The binder in this study covered a broad surface of the protein export chaperone SecB, running from an exposed strand edge, across an extended loop, to a largely hydrophobic helical patch bordered by charged residues. All structures and binding changes described here were computed from predicted interfaces, and none was measured.

Target sequence: MEEVYKSDFRLDNYLIKESSLKIKGEIGKDNTLSISINPSGIKRKDKFTLTIELEVKDKEGLFHAKLIIDAYFLFRESIPMERLGAFFTMNAPAIIFPYIRGYISMLTSLSGCGTVLLPTLNLTDLGKELAQNIKEVKE

Starting binder sequence: NSSSSSSSNYEIKPRYGEEDQEPVGEDMAKSVLLINLAPYAPQDADYLEELFEAVMAWLEERGLKIEEMTEAELEAAVREFLRERRQ

In silico complex, binder last:
Amino acid sequence: MEEVYKSDFRLDNYLIKESSLKIKGEIGKDNTLSISINPSGIKRKDKFTLTIELEVKDKEGLFHAKLIIDAYFLFRESIPMERLGAFFTMNAPAIIFPYIRGYISMLTSLSGCGTVLLPTLNLTDLGKELAQNIKEVKE
Amino acid sequence: NSSSSSSSNYEIKPRYGEEDQEPVGEDMAKSVLLINLAPYAPQDADYLEELFEAVMAWLEERGLKIEEMTEAELEAAVREFLRERRQ
Repeated sequence: MEEVYKSDFRLDNYLIKESSLKIKGEIGKDNTLSISINPSGIKRKDKFTLTIELEVKDKEGLFHAKLIIDAYFLFRESIPMERLGAFFTMNAPAIIFPYIRGYISMLTSLSGCGTVLLPTLNLTDLGKELAQNIKEVKE
Repeated sequence: NSSSSSSSNYEIKPRYGEEDQEPVGEDMAKSVLLINLAPYAPQDADYLEELFEAVMAWLEERGLKIEEMTEAELEAAVREFLRERRQ
């Protein structure tokens, strides 16, 4: 018997595919920043790729941050579908979100525009949207 | 099919302008718990699920309902849960 892997579903690696920050002026104290997030996934055999597109911007177009990140997960194919669905839609976003939050915080801090710390997002709402955007590739 | 692939929108509160002392509701509470537990199981979703179930049981033993807790209280609960687990 070969050594059994430790987990049924794990993060293998991630890659930030796109990162940009554009600043045209000072954002007033009373301005709010809007966060737009678009999750999607590709299931291919024993691999799940979670893609998250994130934008943070103000109403006046003075601040615009964008991030596209791929998170590569490996899973055991024998996992029951119900449990696997929860891993894809809830656990995977929960695992990658601290990386996204940390990246945006670092990007804004180091750019001299003041730190933007992403709030905790509702993973239930995100997971429902993600579940509608998962495609299976059979190759 | 643009509507099914469109983004969710959120607003960011000012960092030092307001304090949040309201309960966050059940779905947000679960999100806070999961996100704060995730750094302790970054490569193991099974372990993250185990931690989540354990913290929920830990809260139930203390008579705490997550839908009645603020984000700060939930974050503190995770810290205390993890501190006890290490001992």

In the starting model, the binder's first strand paired with target L33, I35 and I37. Its second helix lay against target F97, P98 and the stretch from T120 to T124, while its third helix met target F9, R83, F87 and I95. Each round mutated the current lead, meaning the best design so far. All mutations were in the binder, and target residues are labelled as such.

## Round 1: S6K

For binding to the target, S6K was predicted to be inconsequential. Binder S6, in the N-terminal loop, only grazed target I37, N38 and E129, and the lysine merely brushed target E129. The opposite charges formed no steady salt bridge, perhaps because the loop was flexible. The starting design remained the current lead.

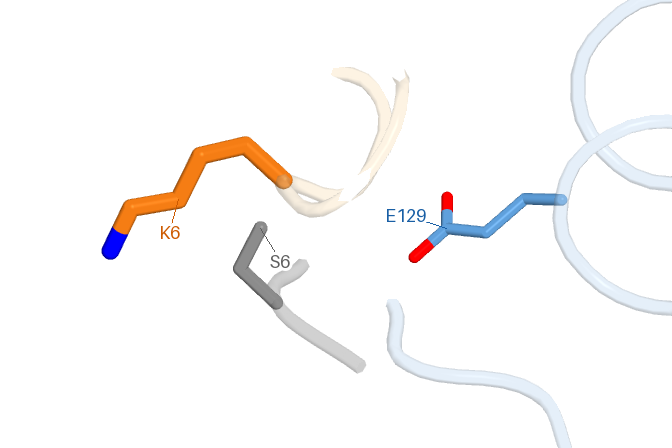
S6K beside target E129, with the old side chain in gray, the new one in orange and the target in blue. Throughout, dashed lines are the polar contacts of just the one model drawn; the discussion ignores those that don't recur across predictions.

## Round 2: S4Y+N9K+D46E

The S4Y+N9K+D46E variant was a keeper, predicted to bind the target better, and became the current lead. In the third helix, binder E46 preserved the aspartate's salt bridge to target R83 and its hydrogen bond to the backbone of target D8, whose like charge stayed close. On the strand, binder K9 rested against target S36, which the asparagine had only skimmed. Binder Y4, in the loop, found no lasting contact.

Elsewhere, binder D44 gained a hydrogen bond to target S7, and binder L48 settled against target N91. The longer glutamate may have seated this region better, but no mutation was tested alone.

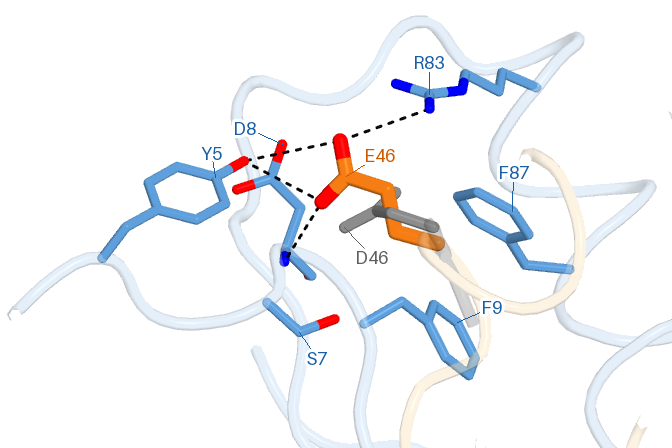
D46E with target S7, D8, F9, R83 and F87.

## Round 3: E11H+I12H+D44L

When E11H+I12H+D44L was assessed, the variant was predicted to bind less strongly than the current lead. Binder I12 had paired its backbone with target L33 and packed against target L33, I35 and P119, whereas histidine held no steady contact. In the loop before the third helix, binder L44 lacked the polar group that had bonded to target S7. Binder position 11 stayed peripheral.

The binder shifted, losing the backbone bond from its Y10 to target I35 and the salt bridge from its E46 to target R83. Either the strand or the loop could have been responsible, and the variant was discarded.

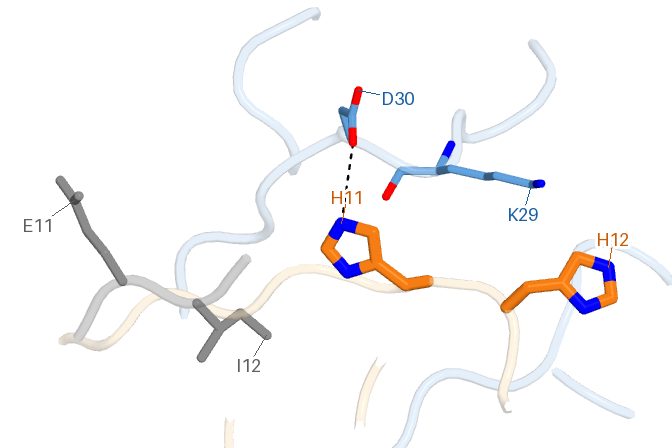
I12H and E11H near target K29 and D30, with the old binder laid onto the new pose.

## Round 4: N1Y+I12Q+Q43N

For predicted binding, N1Y+I12Q+Q43N was beneficial. In the loop before the third helix, binder N43 kept the glutamine's backbone pairing and packing with target L11 and added a hydrogen bond to target Y99. The shorter side chain plausibly placed its amide better.

Binder Q12 exchanged the isoleucine's contacts for backbone pairing with target I35, packing against target L121 and a hydrogen bond to the backbone of target N122. Binder position 1 remained free of steady contacts. The credit could not be divided, and all three mutations were carried forward.

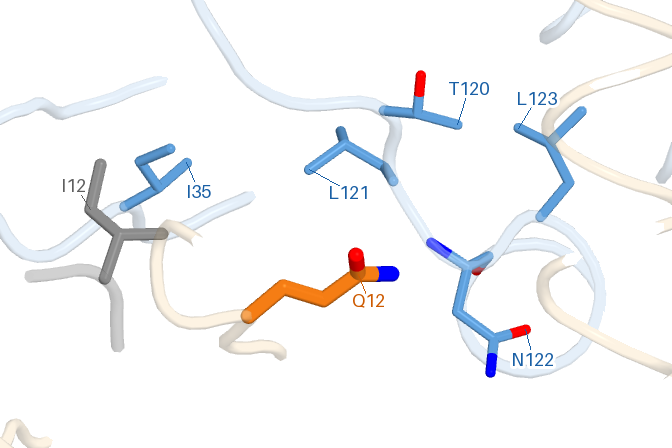
I12Q with target I35, L121 and N122, with the old binder superimposed on the new pose.

## Round 5: D27S+N43D+E46D

The D27S+N43D+E46D variant was dropped, as it was predicted to bind far worse. Binder D43 lost the asparagine's bonds to target L11 and Y99. In the second helix, D27S traded packing against target T124 for a hydrogen bond to target N122. Binder D46 kept the glutamate's contacts, but binder L48 left target N91, reversing a gain from round 2.

A new hydrogen bond from binder S8 to target E129 did not compensate. The loosened loop was a plausible cause, although aspartate at position 43 could not be blamed alone.

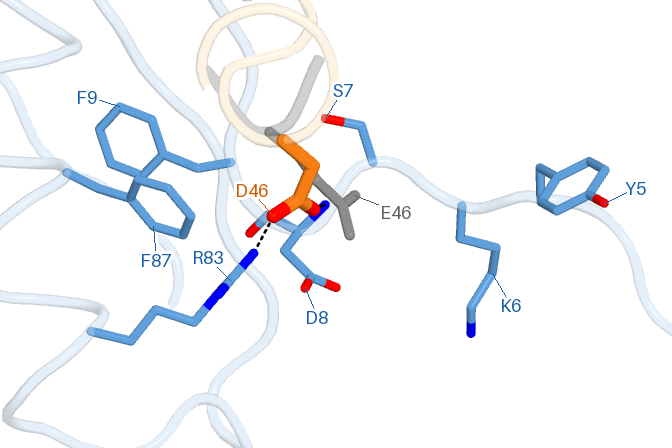
E46D with target S7, D8, F9, R83 and F87.

## Round 6: E11Y+D44T+A45H

Assessed for binding, the E11Y+D44T+A45H variant was computed to hold the target far less strongly than the current lead. Binder A45, at the start of the third helix, had nestled against target F9 and F87 while its backbone bonded to target F9 and N91. Histidine lost all of this, suggesting that the site had little room for a ring.

Binder T44 lost the bond to target S7, and binder position 11 remained marginal. The binder also moved, pulling its N43 away from target L11 and Y99. The mutations were not kept.

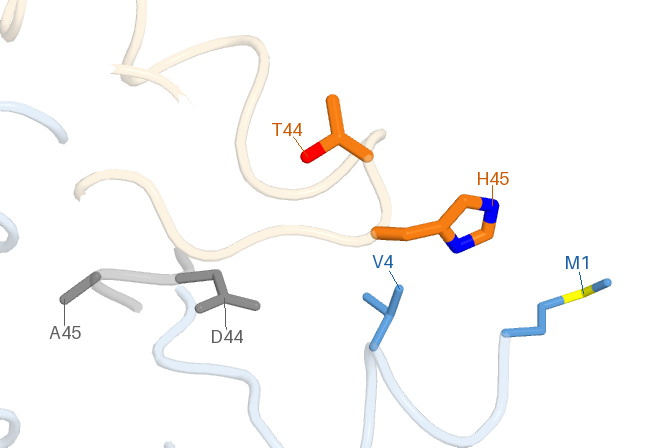
A45H and D44T near target M1 and V4, with the old binder overlaid on the new pose.

## Round 7: Y47E

For binding to the target, Y47E made no predicted difference. Although position 47 lay between interface residues of the binder's third helix, neither tyrosine nor glutamate engaged the target steadily. Neighbours in a helix point in different directions, which probably explained the tolerance. The current lead stood.

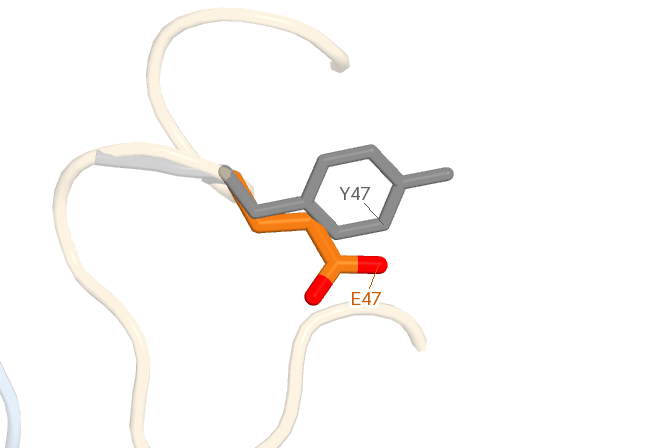
Y47E, with no target residue close enough to be drawn.

## Round 8: P42H

The P42H variant was kept as the new lead, with better predicted binding. The loop proline had made no steady contact, and histidine only brushed target R10, while binder E46 lost its hydrogen bond to the backbone of target D8. These contacts did not explain the gain. Proline restricts the backbone, so its removal may have let the loop settle more comfortably.

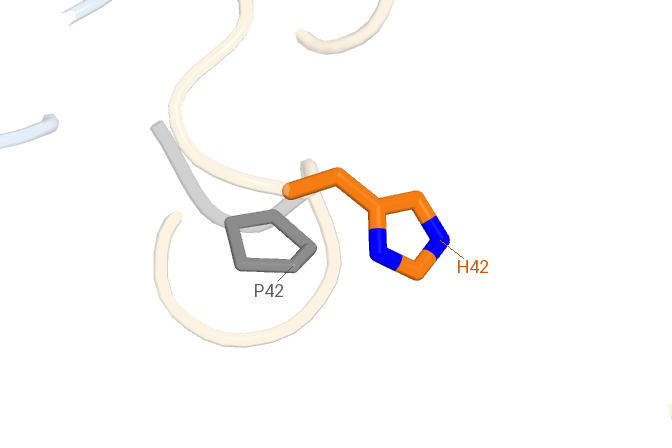
P42H, with no target residue within drawing distance.

## Round 9: A76E

When A76E was assessed, the variant was predicted to bind about as strongly as the current lead. This position in the binder's fourth helix had no lasting target contact before or after, so the added charge presumably had little to act on. The mutation was not adopted.

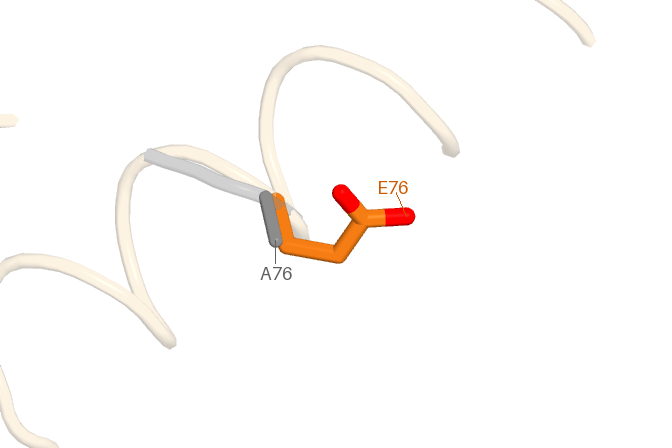
A76E, with no target residue near enough to appear.

## Round 10: Y10I+Q12I+E49Q

For modelled binding, Y10I+Q12I+E49Q was of little consequence. In the current lead, binder Q12 by now only skimmed the target. Isoleucine restored backbone pairing with target L33 and packing against target L33, I35 and P119. Y10I exchanged packing against target I37 for a backbone bond to target I35.

In the third helix, E49Q gave up a salt bridge to target R83, stayed against target F87 and gained a hydrogen bond to target N91. Gains and losses may have cancelled in the shifted pose, and the lead was unchanged.

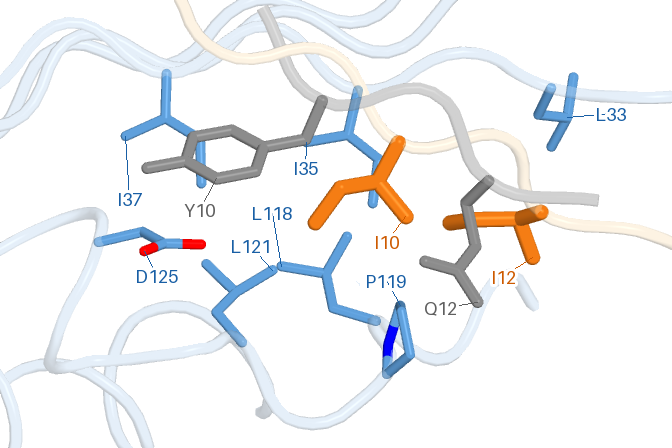
Q12I and Y10I with target L33, I35, I37, P119 and L121.

## Round 11: L48K

The L48K variant was rejected, with far worse predicted binding. Binder L48, in the third helix, had packed against target N91 and I95. Lysine touched the same residues, but the binder shifted, bringing its R15, I35 and A38 against target L117, P98 and I95, respectively.

Here a single mutation accounted for the loss. The likely cost was moving a charged group out of water and onto a largely nonpolar patch, a penalty that added contacts need not repay.

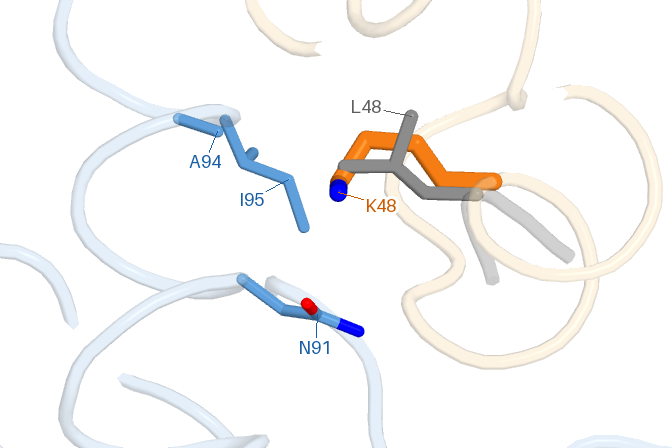
L48K with target N91, A94 and I95.

## Round 12: K9Q+D27E+N43D

On assessment, the K9Q+D27E+N43D variant was expected to bind about as strongly as the current lead. Binder Q9 hydrogen-bonded to target S36, which the lysine no longer contacted steadily. Binder E27 stayed against target T124 but approached the like charge of target D125.

Despite a shift in pose, binder D43 retained the bonds to target L11 and Y99 that it had lost in round 5. Aspartate could therefore serve here, apparently depending on the surrounding sequence. None of these mutations was carried forward.

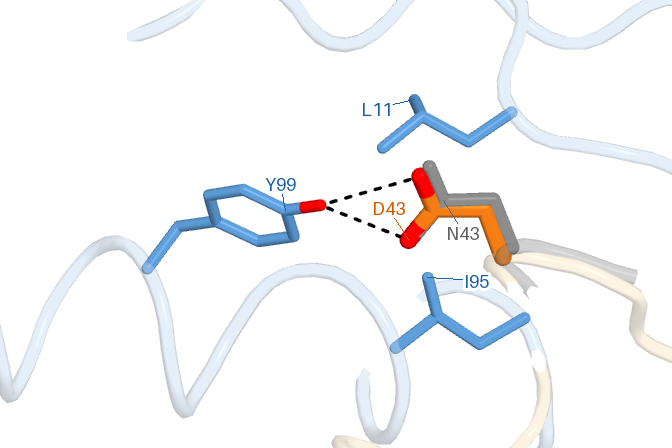
N43D with target L11, I95 and Y99.

## Round 13: D44S+A45R+E46N

For binding to the target, D44S+A45R+E46N was predicted to be very harmful. The original residues had engaged target S7, D8, F9, R83, F87 and N91, whereas their replacements made no steady contact. As the binder moved, its P39 left target P98 and its N43 left target L11, although its Y47 reached target D8.

As in round 6, a bulky residue at position 45 accompanied the loss of binder D44, so the two effects could not be separated. The current lead was retained.

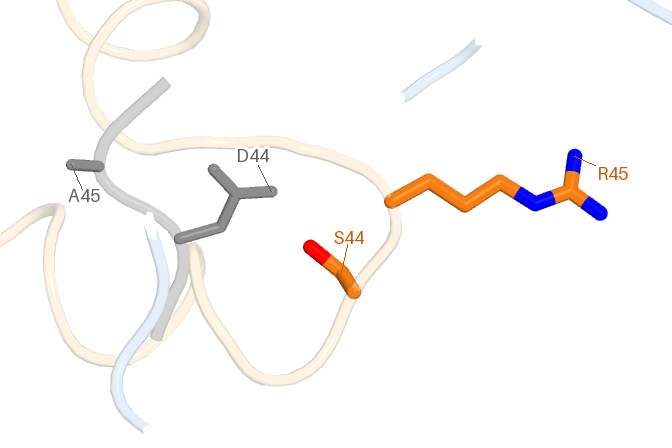
A45R and D44S, with the old binder laid onto the new pose and no target residue close enough to be drawn.

## Round 14: Y10E+D27L+V32K

The Y10E+D27L+V32K variant was set aside, since it was predicted to bind worse. Y10E lost the strand's packing against target I37, and D27L lost the second helix's contact with target T124. Binder K32 still lay against target T120, as valine had, but binder E71 no longer hydrogen-bonded to that threonine. Together these losses apparently outweighed new packing of binder I35 against target A94 and T120.

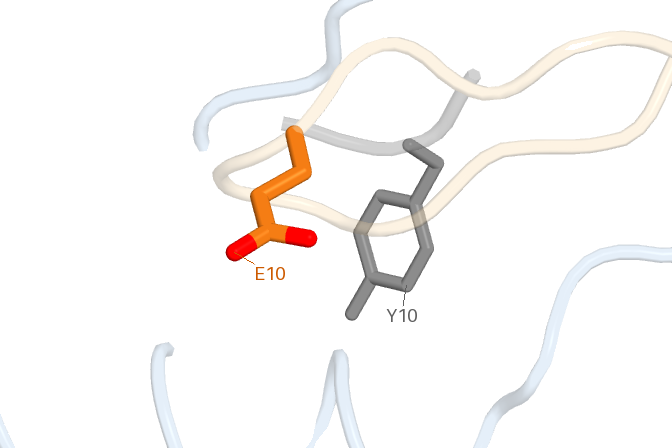
Y10E, with the old binder overlaid on the new pose and no target residue within drawing distance.

## Round 15: S3V+S31Q+N43H

When S3V+S31Q+N43H was assessed, its computed binding was far weaker than that of the current lead. Binder H43 preserved the asparagine's contacts with target L11 and Y99, and binder V3, near the N terminus, only grazed target K135.

The clearer change lay in the second helix, where S31Q removed a hydrogen bond to the backbone of target L123. The pose shifted, and binder L34 lost its packing against the same leucine. Glutamine may have been too long for this close approach, though its effect was not isolated. The variant was discarded.

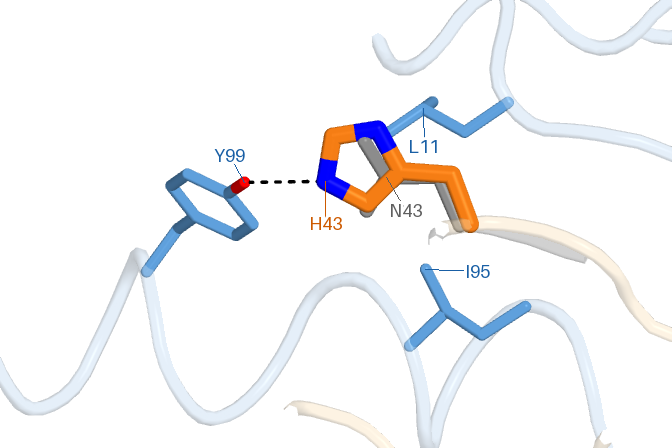
N43H with target L11, I95 and Y99.

## Round 16: M28R+L48R+E49N

For predicted binding, M28R+L48R+E49N was severely harmful, and the lead stayed as it was. Binder M28, in the second helix, had lain along target T120, L121 and N122. Binder L48 had covered target N91 and I95, and binder E49 had engaged target R83 and F87.

The variant could not be placed reliably on the target, so its contacts were unknown. The result was consistent with round 11, where a positive charge also replaced binder L48, but the other mutations may have contributed.

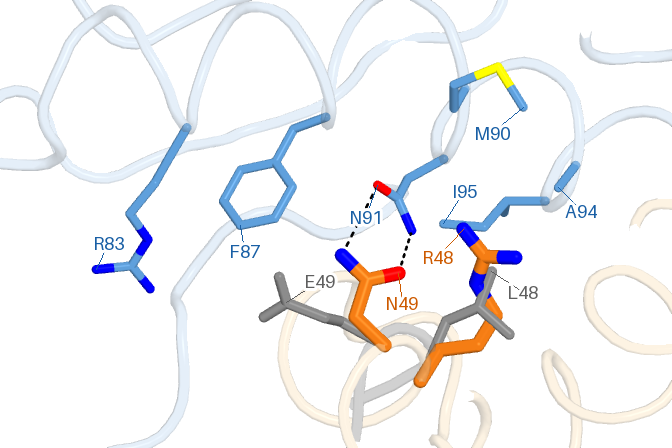
L48R and E49N with target R83, F87, N91 and I95.

## Round 17: S6F+E11Q+D44E

The S6F+E11Q+D44E variant was dropped, its modelled binding being far worse. The binder took up a different pose, in which its F6 packed against target I35 and P119, whereas the serine had held no steady contact. Binder position 11 remained marginal, and D44E lost the hydrogen bond to target S7 despite conserving the charge. The phenylalanine may have favored a competing arrangement, or the longer acid may have fitted the loop poorly.

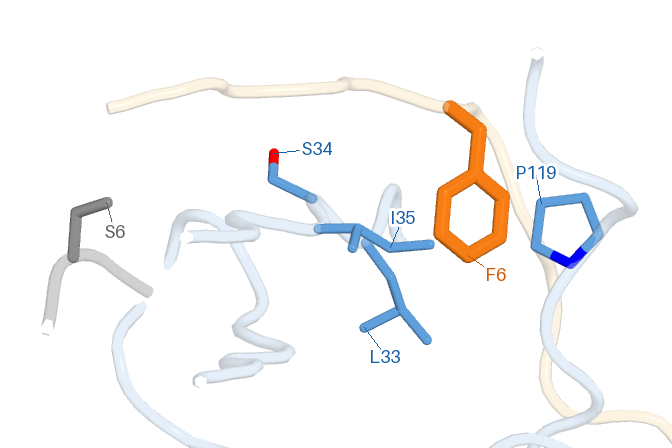
S6F with target L33, S34, I35 and P119, with the old binder superimposed on the new pose.

## The resulting design

The best design was the lead established in round 8, carrying N1Y+S4Y+N9K+I12Q+P42H+Q43N+D46E. It was predicted to bind far better than the starting design, and its interface was modelled with confidence.

Final binder sequence: YSSYSSSSKYEQKPRYGEEDQEPVGEDMAKSVLLINLAPYAHNDAEYLEELFEAVMAWLEERGLKIEEMTEAELEAAVREFLRERRQ

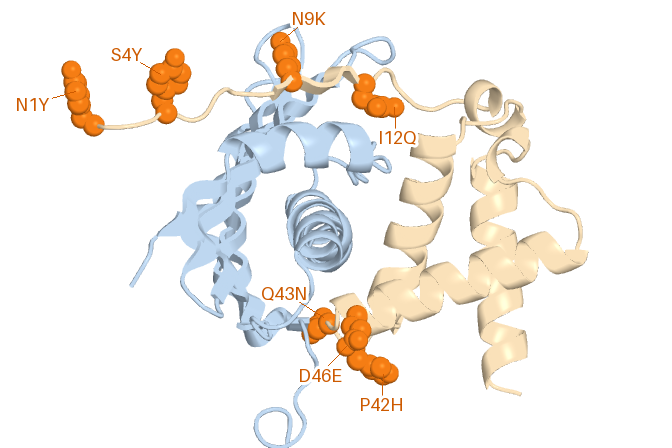
The final complex, with the target in pale blue, the binder in pale orange and the side chains that differ from the start as orange spheres.

## What the predictions favored

The predictions favored a close fit of binder positions 43 to 49 against the target's N-terminal segment and helical patch. The clearest preference was for hydrophobic leucine over lysine at binder position 48, against target I95. Histidine also outperformed proline at binder position 42, for reasons the contacts left unclear.

Combined mutations suggested further preferences in the binder: a short hydrogen-bonding residue at 43 for target Y99, aspartate at 44 for target S7, a small alanine at 45 against target F9 and F87, and an acid at 46 for target R83. Binder E49 also paired with that arginine, although glutamine was tolerated in one combination.

Along the binder's second helix, the favored design placed nonpolar M28, V32, L34, I35 and P39 against target F97, P98 and T120 to L123, with the small binder S31 bonding to the target backbone. The binder's strand accepted isoleucine or glutamine at position 12, and its positions 47 and 76 tolerated glutamate. The changes to avoid were a positive charge at binder position 48 and, on the less direct evidence of combined mutations, bulk at 31 or 45 and replacement of the aspartate at 44.